Researcher: How does a nanobody grip a surface where exposed leucines sit among lysines and glutamates, so that greasy and charged groups both need partners? The target is an HTH marR-type domain-containing protein from Bacteroidota.

Target sequence: MENFCRMKELYRIVQQLELAVQQAHGLSVSECLTLCNIKNGTHSASELAENLSQSKSRISKILSGLEKKGLIQRKFDEKDKRKTIFAFTLLGKAKAAEVEQSTVDFPDVQINCKS

Starting nanobody: QVQLQESGGGLVQAGGSLRLSCAASGSTISDNAMGWYRQAPGKEREFVAGILRDGSTNYADSVKGRFTISRDNAKNTVYLQMNSLKPEDTAVYYCAVDVLPPIGTPVPVRDDYDYWGQGTQVTVSS

Folding the sequences together gives this model.
């Protein structure tokens, strides 16, 4: 039962982080990580999927959500105009800077499982 | 073609209030993201406040608690209520809009700007 107790505590910590990030930034953790990756030079869906260890389907949903909010937009790749990349809008740049400078308290990770 | 017209700037004493307006024509602003930016002489333009397509707002730390952005979709207008003004708030204030294509439609790489107003001067005297 120790493995399930550890899984429960990790799940609780992730839920607490999601709540804190939502309260601080109005975004999910996945959305914040995506914005940070775009800020650091990762501009395609396939690169984002690799860097975030997410399926392309999941990344597409995250990107579409950010696009719907107006934080990112699709652009033609300068080197291959059949490809698209993602870039910040004006407000996306502001949000990404906010997220990068975030001081959201990360919960202390303690796994308290009594035998 | 989108045109943005700012108004409501002027001279005000420290601690005073102003309300800036940004009226848009040529596009419906409710489908887009809107923001206020400011530029003091010799400084780079900086973000002040934004309102996203979903109505959520964000603010630069320097103005949180003092400034409020709002949007009137029926009038196609965005407002910036500025309270407790300080001399360091002195700048030309610009309204800007990210005019977004339909979701999934790419735009050319060189479009770094959507549309900007001409600016309105805000001067806060000590």
């Amino acid at each position: 039962m120790e493995n399930f107790c550890r899984m429960k505590e990790l799940y609780r910590i992730v839920q607490q982080l999601e709540l804190a990030v939502q309260q601080a930034h109005g975004l999910s953790v996945s959305e914040c990580l995506t914005l940070c990756n775009i800020k650091n030079g990762t501009h395609s869906a396939s690169e984002l999927a690799e860097n975030l260890s997410q399926s392309k389907s999941r990344i597409s949903k995250i990107l579409s959500g950010l696009e719907k909010k107006g934080l990112i937009q699709r652009k033609f790749d300068e080197k291959d105009k059949r490809k698209t990349i993602f870039a910040f809008t004006l407000l996306g740049k502001a949000k990404a800077a906010e997220v990068e400078q975030s001081t959201v308290d990360f919960p202390d990770v303690q796994i308290n499982c009594k035998s | 073609q989108v045109q943005l017209q700012e108004s409501g700037g002027g001279l005000v004493q420290a601690g005073g209030s102003l309300r800036l307006s940004c009226a848009a024509s040529g596009s419906t602003i409710s489908d887009n993201a809107m923001g206020w930016y400011r530029q003091a002489p010799g400084k780079e333009r900086e973000f002040v406040a934004g309102i996203l397509r979903d109505g959520s707002t964000n603010y630069a730390d320097s103005v949180k608690g003092r400034f409020t952005i709002s949007r009137d979709n029926a009038k196609n207008t965005v407002y910036l209520q500025m309270n407790s003004l300080k001399p360091e708030d002195t700048a030309v204030y610009y309204c800007a809009v990210d005019v977004l294509p339909p979701i999934g439609t790419p735009v050319p790489v060189r479009d770094d700007y959507d549309y900007w107003g001409q600016g309105t001067q805000v001067t806060v005297s000590s």

Modeller: Every verdict on binding comes from a computed assessment of the interface, and the structures too are predicted rather than measured. Numbering is sequential along each chain. Initially, the binder's CDR3 pairs with a target strand around Arg74 to Phe76, CDR2 meets target Lys69, and framework aromatics lie by target Leu90 and Leu91.

Researcher: What happens to the binder with Gly50Ser in CDR2 and Pro108Thr in CDR3?

Modeller: The pair is predicted to destabilize the complex and is dropped. Gly50 only grazes target Leu91, and Pro108 target Lys75 and Phe76. The variant has no reliable placement, so contacts cannot explain the loss.

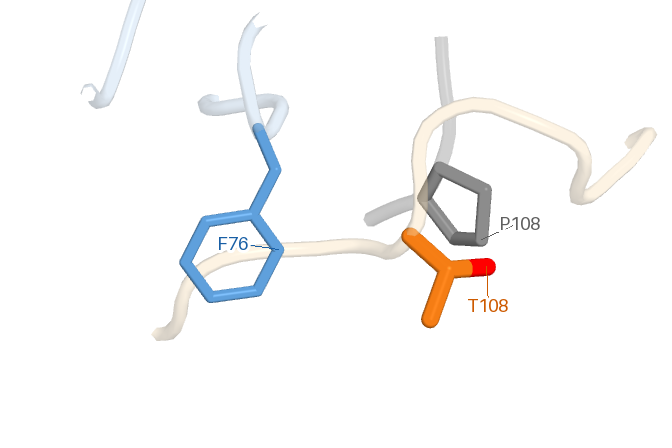
Pro108Thr beside target Phe76, with the old side chain gray, the new one orange and the target blue. Here and below, any dashes link polar atoms that lie close in one sampled model; the description keeps to bonds found in a majority of the models.

Researcher: And Arg53Gln with Asn58Trp, both in CDR2?

Modeller: These edits are predicted to stabilize the complex, and both carry forward. Asn58 hardly reaches the target helix, whereas tryptophan rests against its Leu91 and Lys95 and hydrogen-bonds to Glu98. Gln53 gives up arginine's contacts along target Glu67 to Gly70, merely brushing Lys68. The large ring plausibly outweighs that loss.

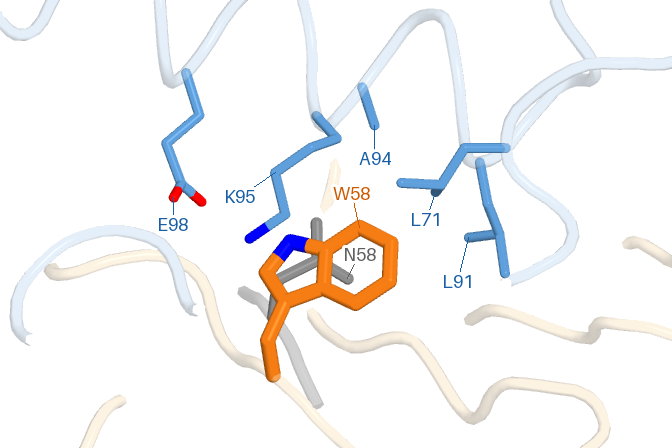
Asn58Trp among target Leu91, Ala94, Lys95 and Glu98.

Researcher: What do Val109Ser and Arg110Gln do in CDR3?

Modeller: They are predicted to destabilize the complex greatly and are discarded. Val109 lies against target Lys75, while Arg110 has no steady partner. The variant's position is uncertain; losing valine's nonpolar contact may contribute.

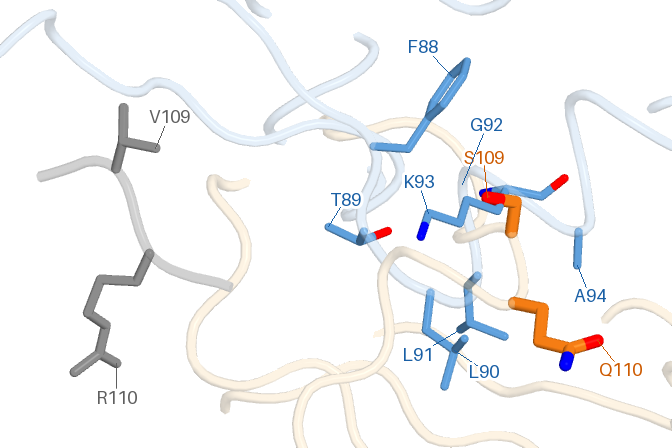
Val109Ser and Arg110Gln overlaid on the earlier pose, with target Phe88 to Ala94.

Researcher: What about the reversal, Gln53Arg, alone?

Modeller: It is predicted to stabilize the complex, giving the best design so far. Arginine lies along target Lys68 to Gly70 and restores hydrogen bonds to the backbones of Glu67 and Lys69. Binder Asp54 also regains its salt bridge to target Lys69, suggesting that arginine helps seat the loop.

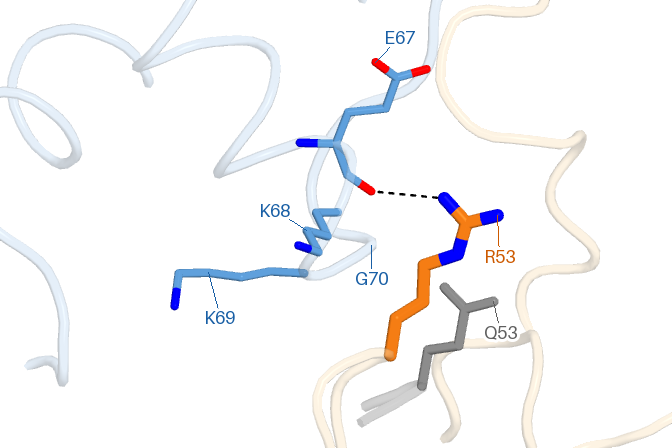
Gln53Arg alongside target Glu67 to Gly70.

Researcher: How about Ala33Ser in CDR1 with Leu100Phe in CDR3?

Modeller: Predicted stability is about the same, so neither stays. Ser33 keeps target Leu91 but loses Gly70. Phe100 meets target Gly70, Gln73 and Thr89 just as leucine does. A few contacts gained elsewhere bring no evident benefit.

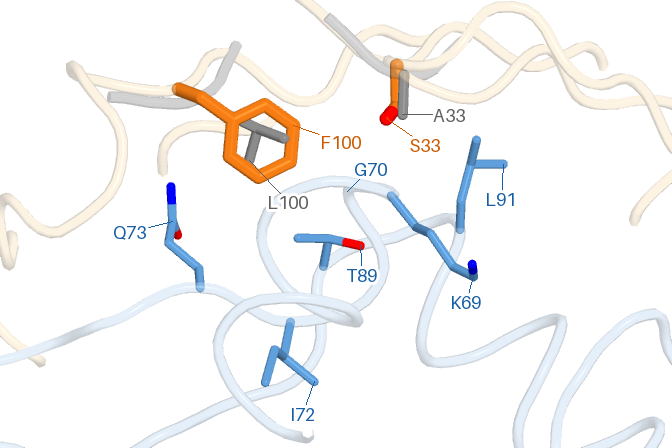
Leu100Phe and Ala33Ser with target Gly70, Gln73, Thr89 and Leu91.

Researcher: And Trp58Ser with the CDR3 edit Thr105Val?

Modeller: A large destabilization is predicted, and the pair is rejected. Trp58 covers target Leu91, Ala94 and Lys95, whereas Thr105 only skims target Glu67 and Arg74. Losing the ring is the likelier cause, though no dependable structure shows it.

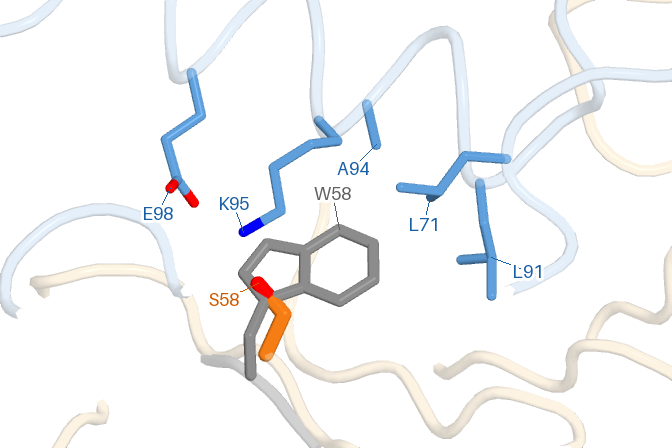
Trp58Ser superimposed on the earlier pose, with target Leu91, Ala94, Lys95 and Glu98.

Researcher: What follows from Trp58Arg with Leu100Ser?

Modeller: This variant is predicted to destabilize the complex severely and is set aside. Its placement is unresolved. Arginine might be repelled by target Lys95, and serine may be too small to replace leucine against target Gly70, Gln73 and Thr89.

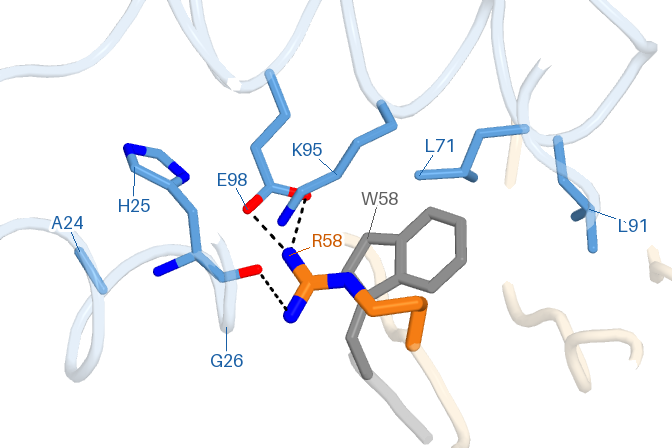
Trp58Arg with target residues including Leu91, Lys95 and Glu98.

Researcher: What of Pro102Asn and Val109Asp in CDR3?

Modeller: Together they are predicted to destabilize the complex sharply, so neither is kept. Pro102 scarcely meets target Glu67, while Val109 touches target Glu78 and hydrogen-bonds through its backbone to Lys75. Aspartate could repel that glutamate, but the variant cannot be placed confidently.

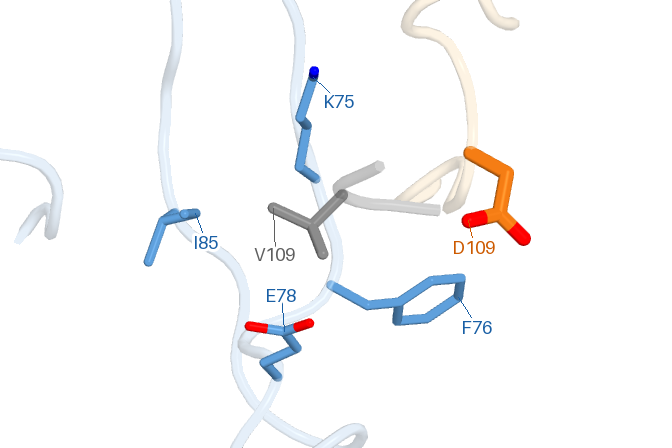
Val109Asp laid over the earlier pose, with target Lys75, Phe76, Glu78 and Ile85.

Researcher: And Met34Phe in CDR1 with Asp114Ser in CDR3?

Modeller: The combination is predicted to stabilize the complex and becomes the best design so far. Position 34 still just brushes target Leu91, and position 114 still rests on target Leu90, so contacts do not explain the gain. Removing a charge beside leucine may help, but neither edit is isolated.

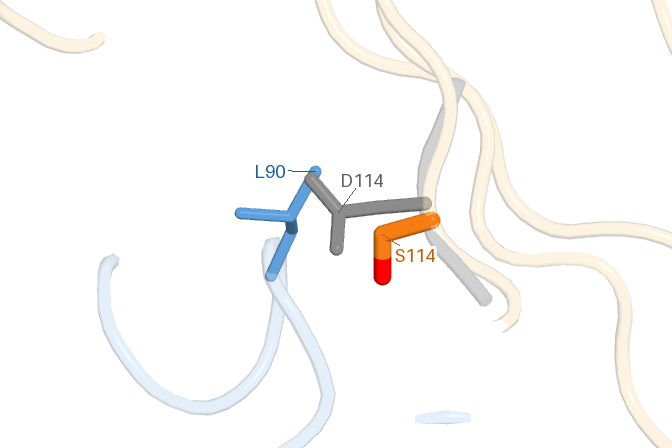
Asp114Ser next to target Leu90.

Researcher: How do Asp98Glu and Pro108Arg fare in CDR3?

Modeller: They are predicted to destabilize the complex and are dropped. Asp98 hydrogen-bonds to the backbones of target Leu90 and Leu91, at the start of a helix. The longer glutamate reaches target Gln73 but loses the Leu91 bond. Arg108 largely surrenders proline's contact with target Phe76 and Glu78. Either loss could matter.

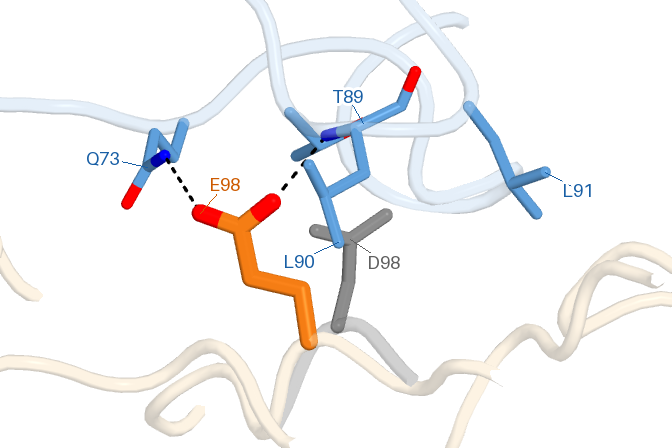
Asp98Glu among target Gln73, Thr89, Leu90 and Leu91.

Researcher: What if Asp98Glu comes with Trp58Met?

Modeller: The predicted stability hardly moves, and neither is adopted. Glu98 makes the same hydrogen-bond trade, which points toward Pro108Arg as the previous variant's problem. Methionine loses target Leu91 and Glu98 but retains Ala94 and Lys95, suggesting that nonpolar bulk at position 58 matters more than its hydrogen bond.

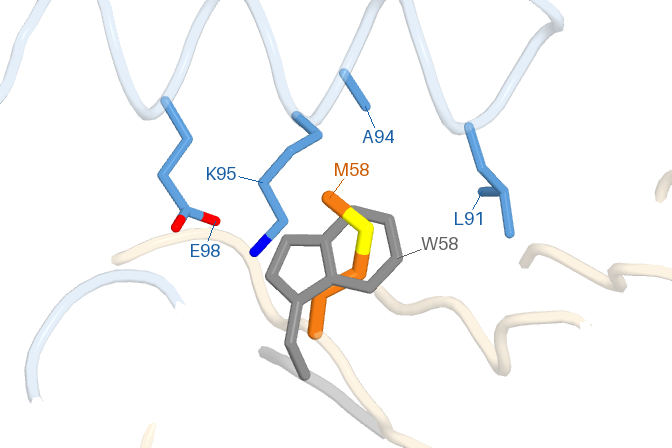
Trp58Met with target Leu91, Ala94, Lys95 and Glu98.

Researcher: And Arg53Trp with Val107Leu in CDR3?

Modeller: These are predicted to destabilize the complex strongly and are discarded. Trp53 bonds to the backbone of target Lys68, but backbone pairing with Lys69 disappears, as does binder Asp54's salt bridge. Leu107 keeps its backbone bonds to target Arg74 and Phe76 while shifting its contact from Lys75 to Gln73. Both edits may contribute.

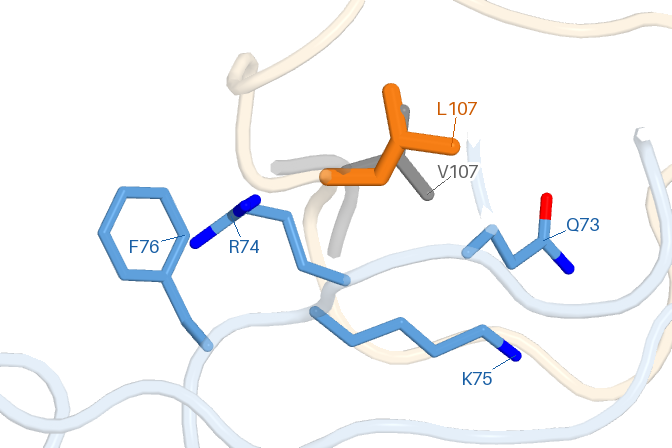
Val107Leu along target Gln73 to Phe76.

Researcher: What about Leu100Thr and Ile103Thr in CDR3?

Modeller: They leave predicted stability essentially unchanged and are not retained. Thr100 trades target Gly70 for faint contact with Gln73 and Thr89. Thr103 keeps target Glu67 but loses Lys68. Those lost contacts seem dispensable.

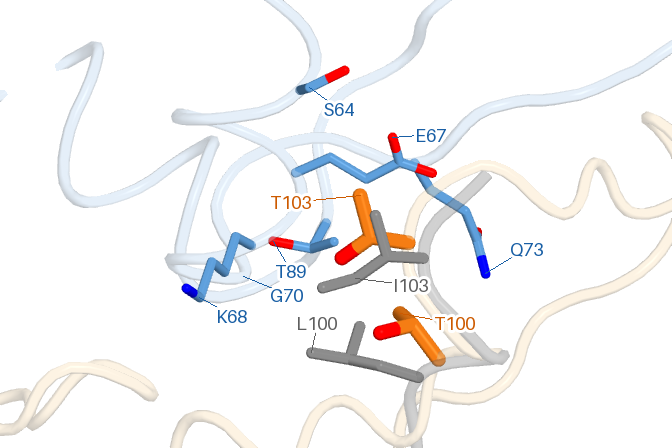
Ile103Thr and Leu100Thr with target Glu67, Lys68, Gly70, Gln73 and Thr89.

Researcher: What does Val107Met do alone?

Modeller: It is predicted to destabilize the complex greatly and is rejected. Valine lies against target Lys75 while its backbone pairs with Arg74 and Phe76. No trustworthy placement emerges with methionine. Valine's compact, beta-branched shape favors strands and may suit this pairing better than methionine or leucine.

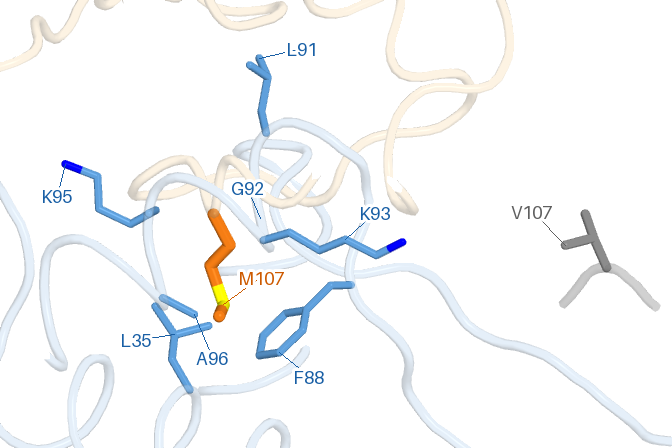
Val107Met overlaid on the earlier pose, with target Phe88, Leu91 and Lys95 among those drawn.

Researcher: And Phe34Val with Val109Pro?

Modeller: The complex is predicted to be about as stable, so the best design so far stands. Position 34 remains marginal to target Leu91. Pro109 loses valine's backbone hydrogen bonds but sits against target Phe76 and Glu78, which perhaps compensates.

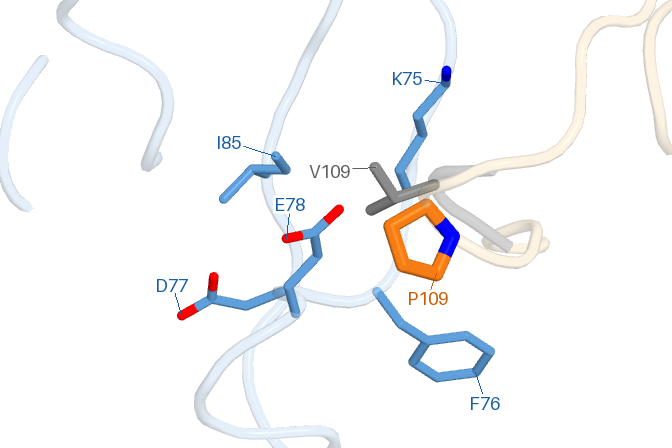
Val109Pro beside target Lys75 to Glu78.

Researcher: What about Val109His alone?

Modeller: Histidine is predicted to destabilize the complex severely and is not kept. Valine touches and hydrogen-bonds to target Lys75 and Phe76; histidine's contacts cannot be established. Considering serine, aspartate and proline too, this position seems to prefer something compact and nonpolar.

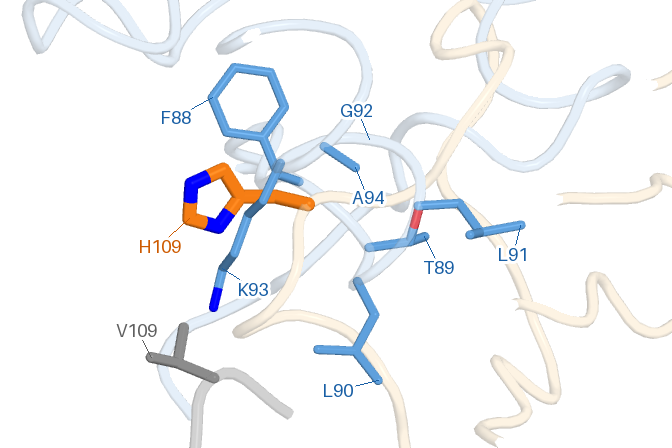
Val109His superimposed on the earlier pose, with target Phe88 to Ala94.

Researcher: Which design is best overall?

Modeller: The one carrying Met34Phe, Asn58Trp and Asp114Ser. Together they are predicted to stabilize the complex greatly relative to the start, with moderate confidence in the modelled interface.

Final nanobody: QVQLQESGGGLVQAGGSLRLSCAASGSTISDNAFGWYRQAPGKEREFVAGILRDGSTWYADSVKGRFTISRDNAKNTVYLQMNSLKPEDTAVYYCAVDVLPPIGTPVPVRDDYSYWGQGTQVTVSS

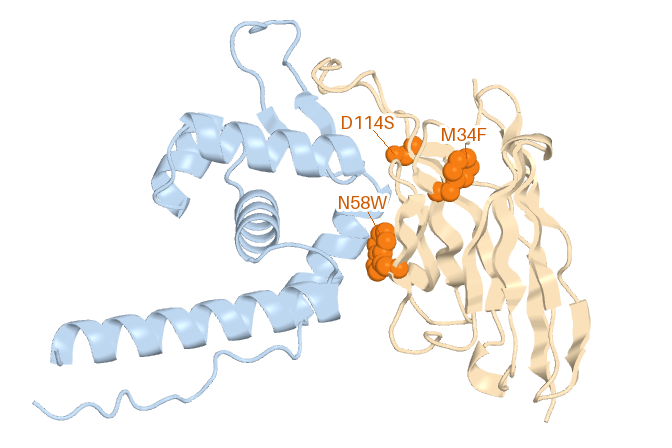
The whole complex, with the target pale blue, the binder pale orange and the changed side chains as orange spheres.

Researcher: So what does this target want from a binder?

Modeller: The predictions favor a bulky nonpolar side chain at binder position 58, tryptophan or possibly methionine, against the target helix. They favor Arg53, with Asp54 beside it, at target Lys69. Binder Tyr37, Phe47, Trp116 and an acid at 98 surround target Leu90 and Leu91, though those aromatics are untested. Along the target strand, they favor binder Val107, Pro108 and valine or proline at 109.

Longer side chains at 107 and polar ones at 109 look best avoided. So do serine or arginine at 58, tryptophan at 53 and replacements for Pro108, although that evidence comes from paired edits.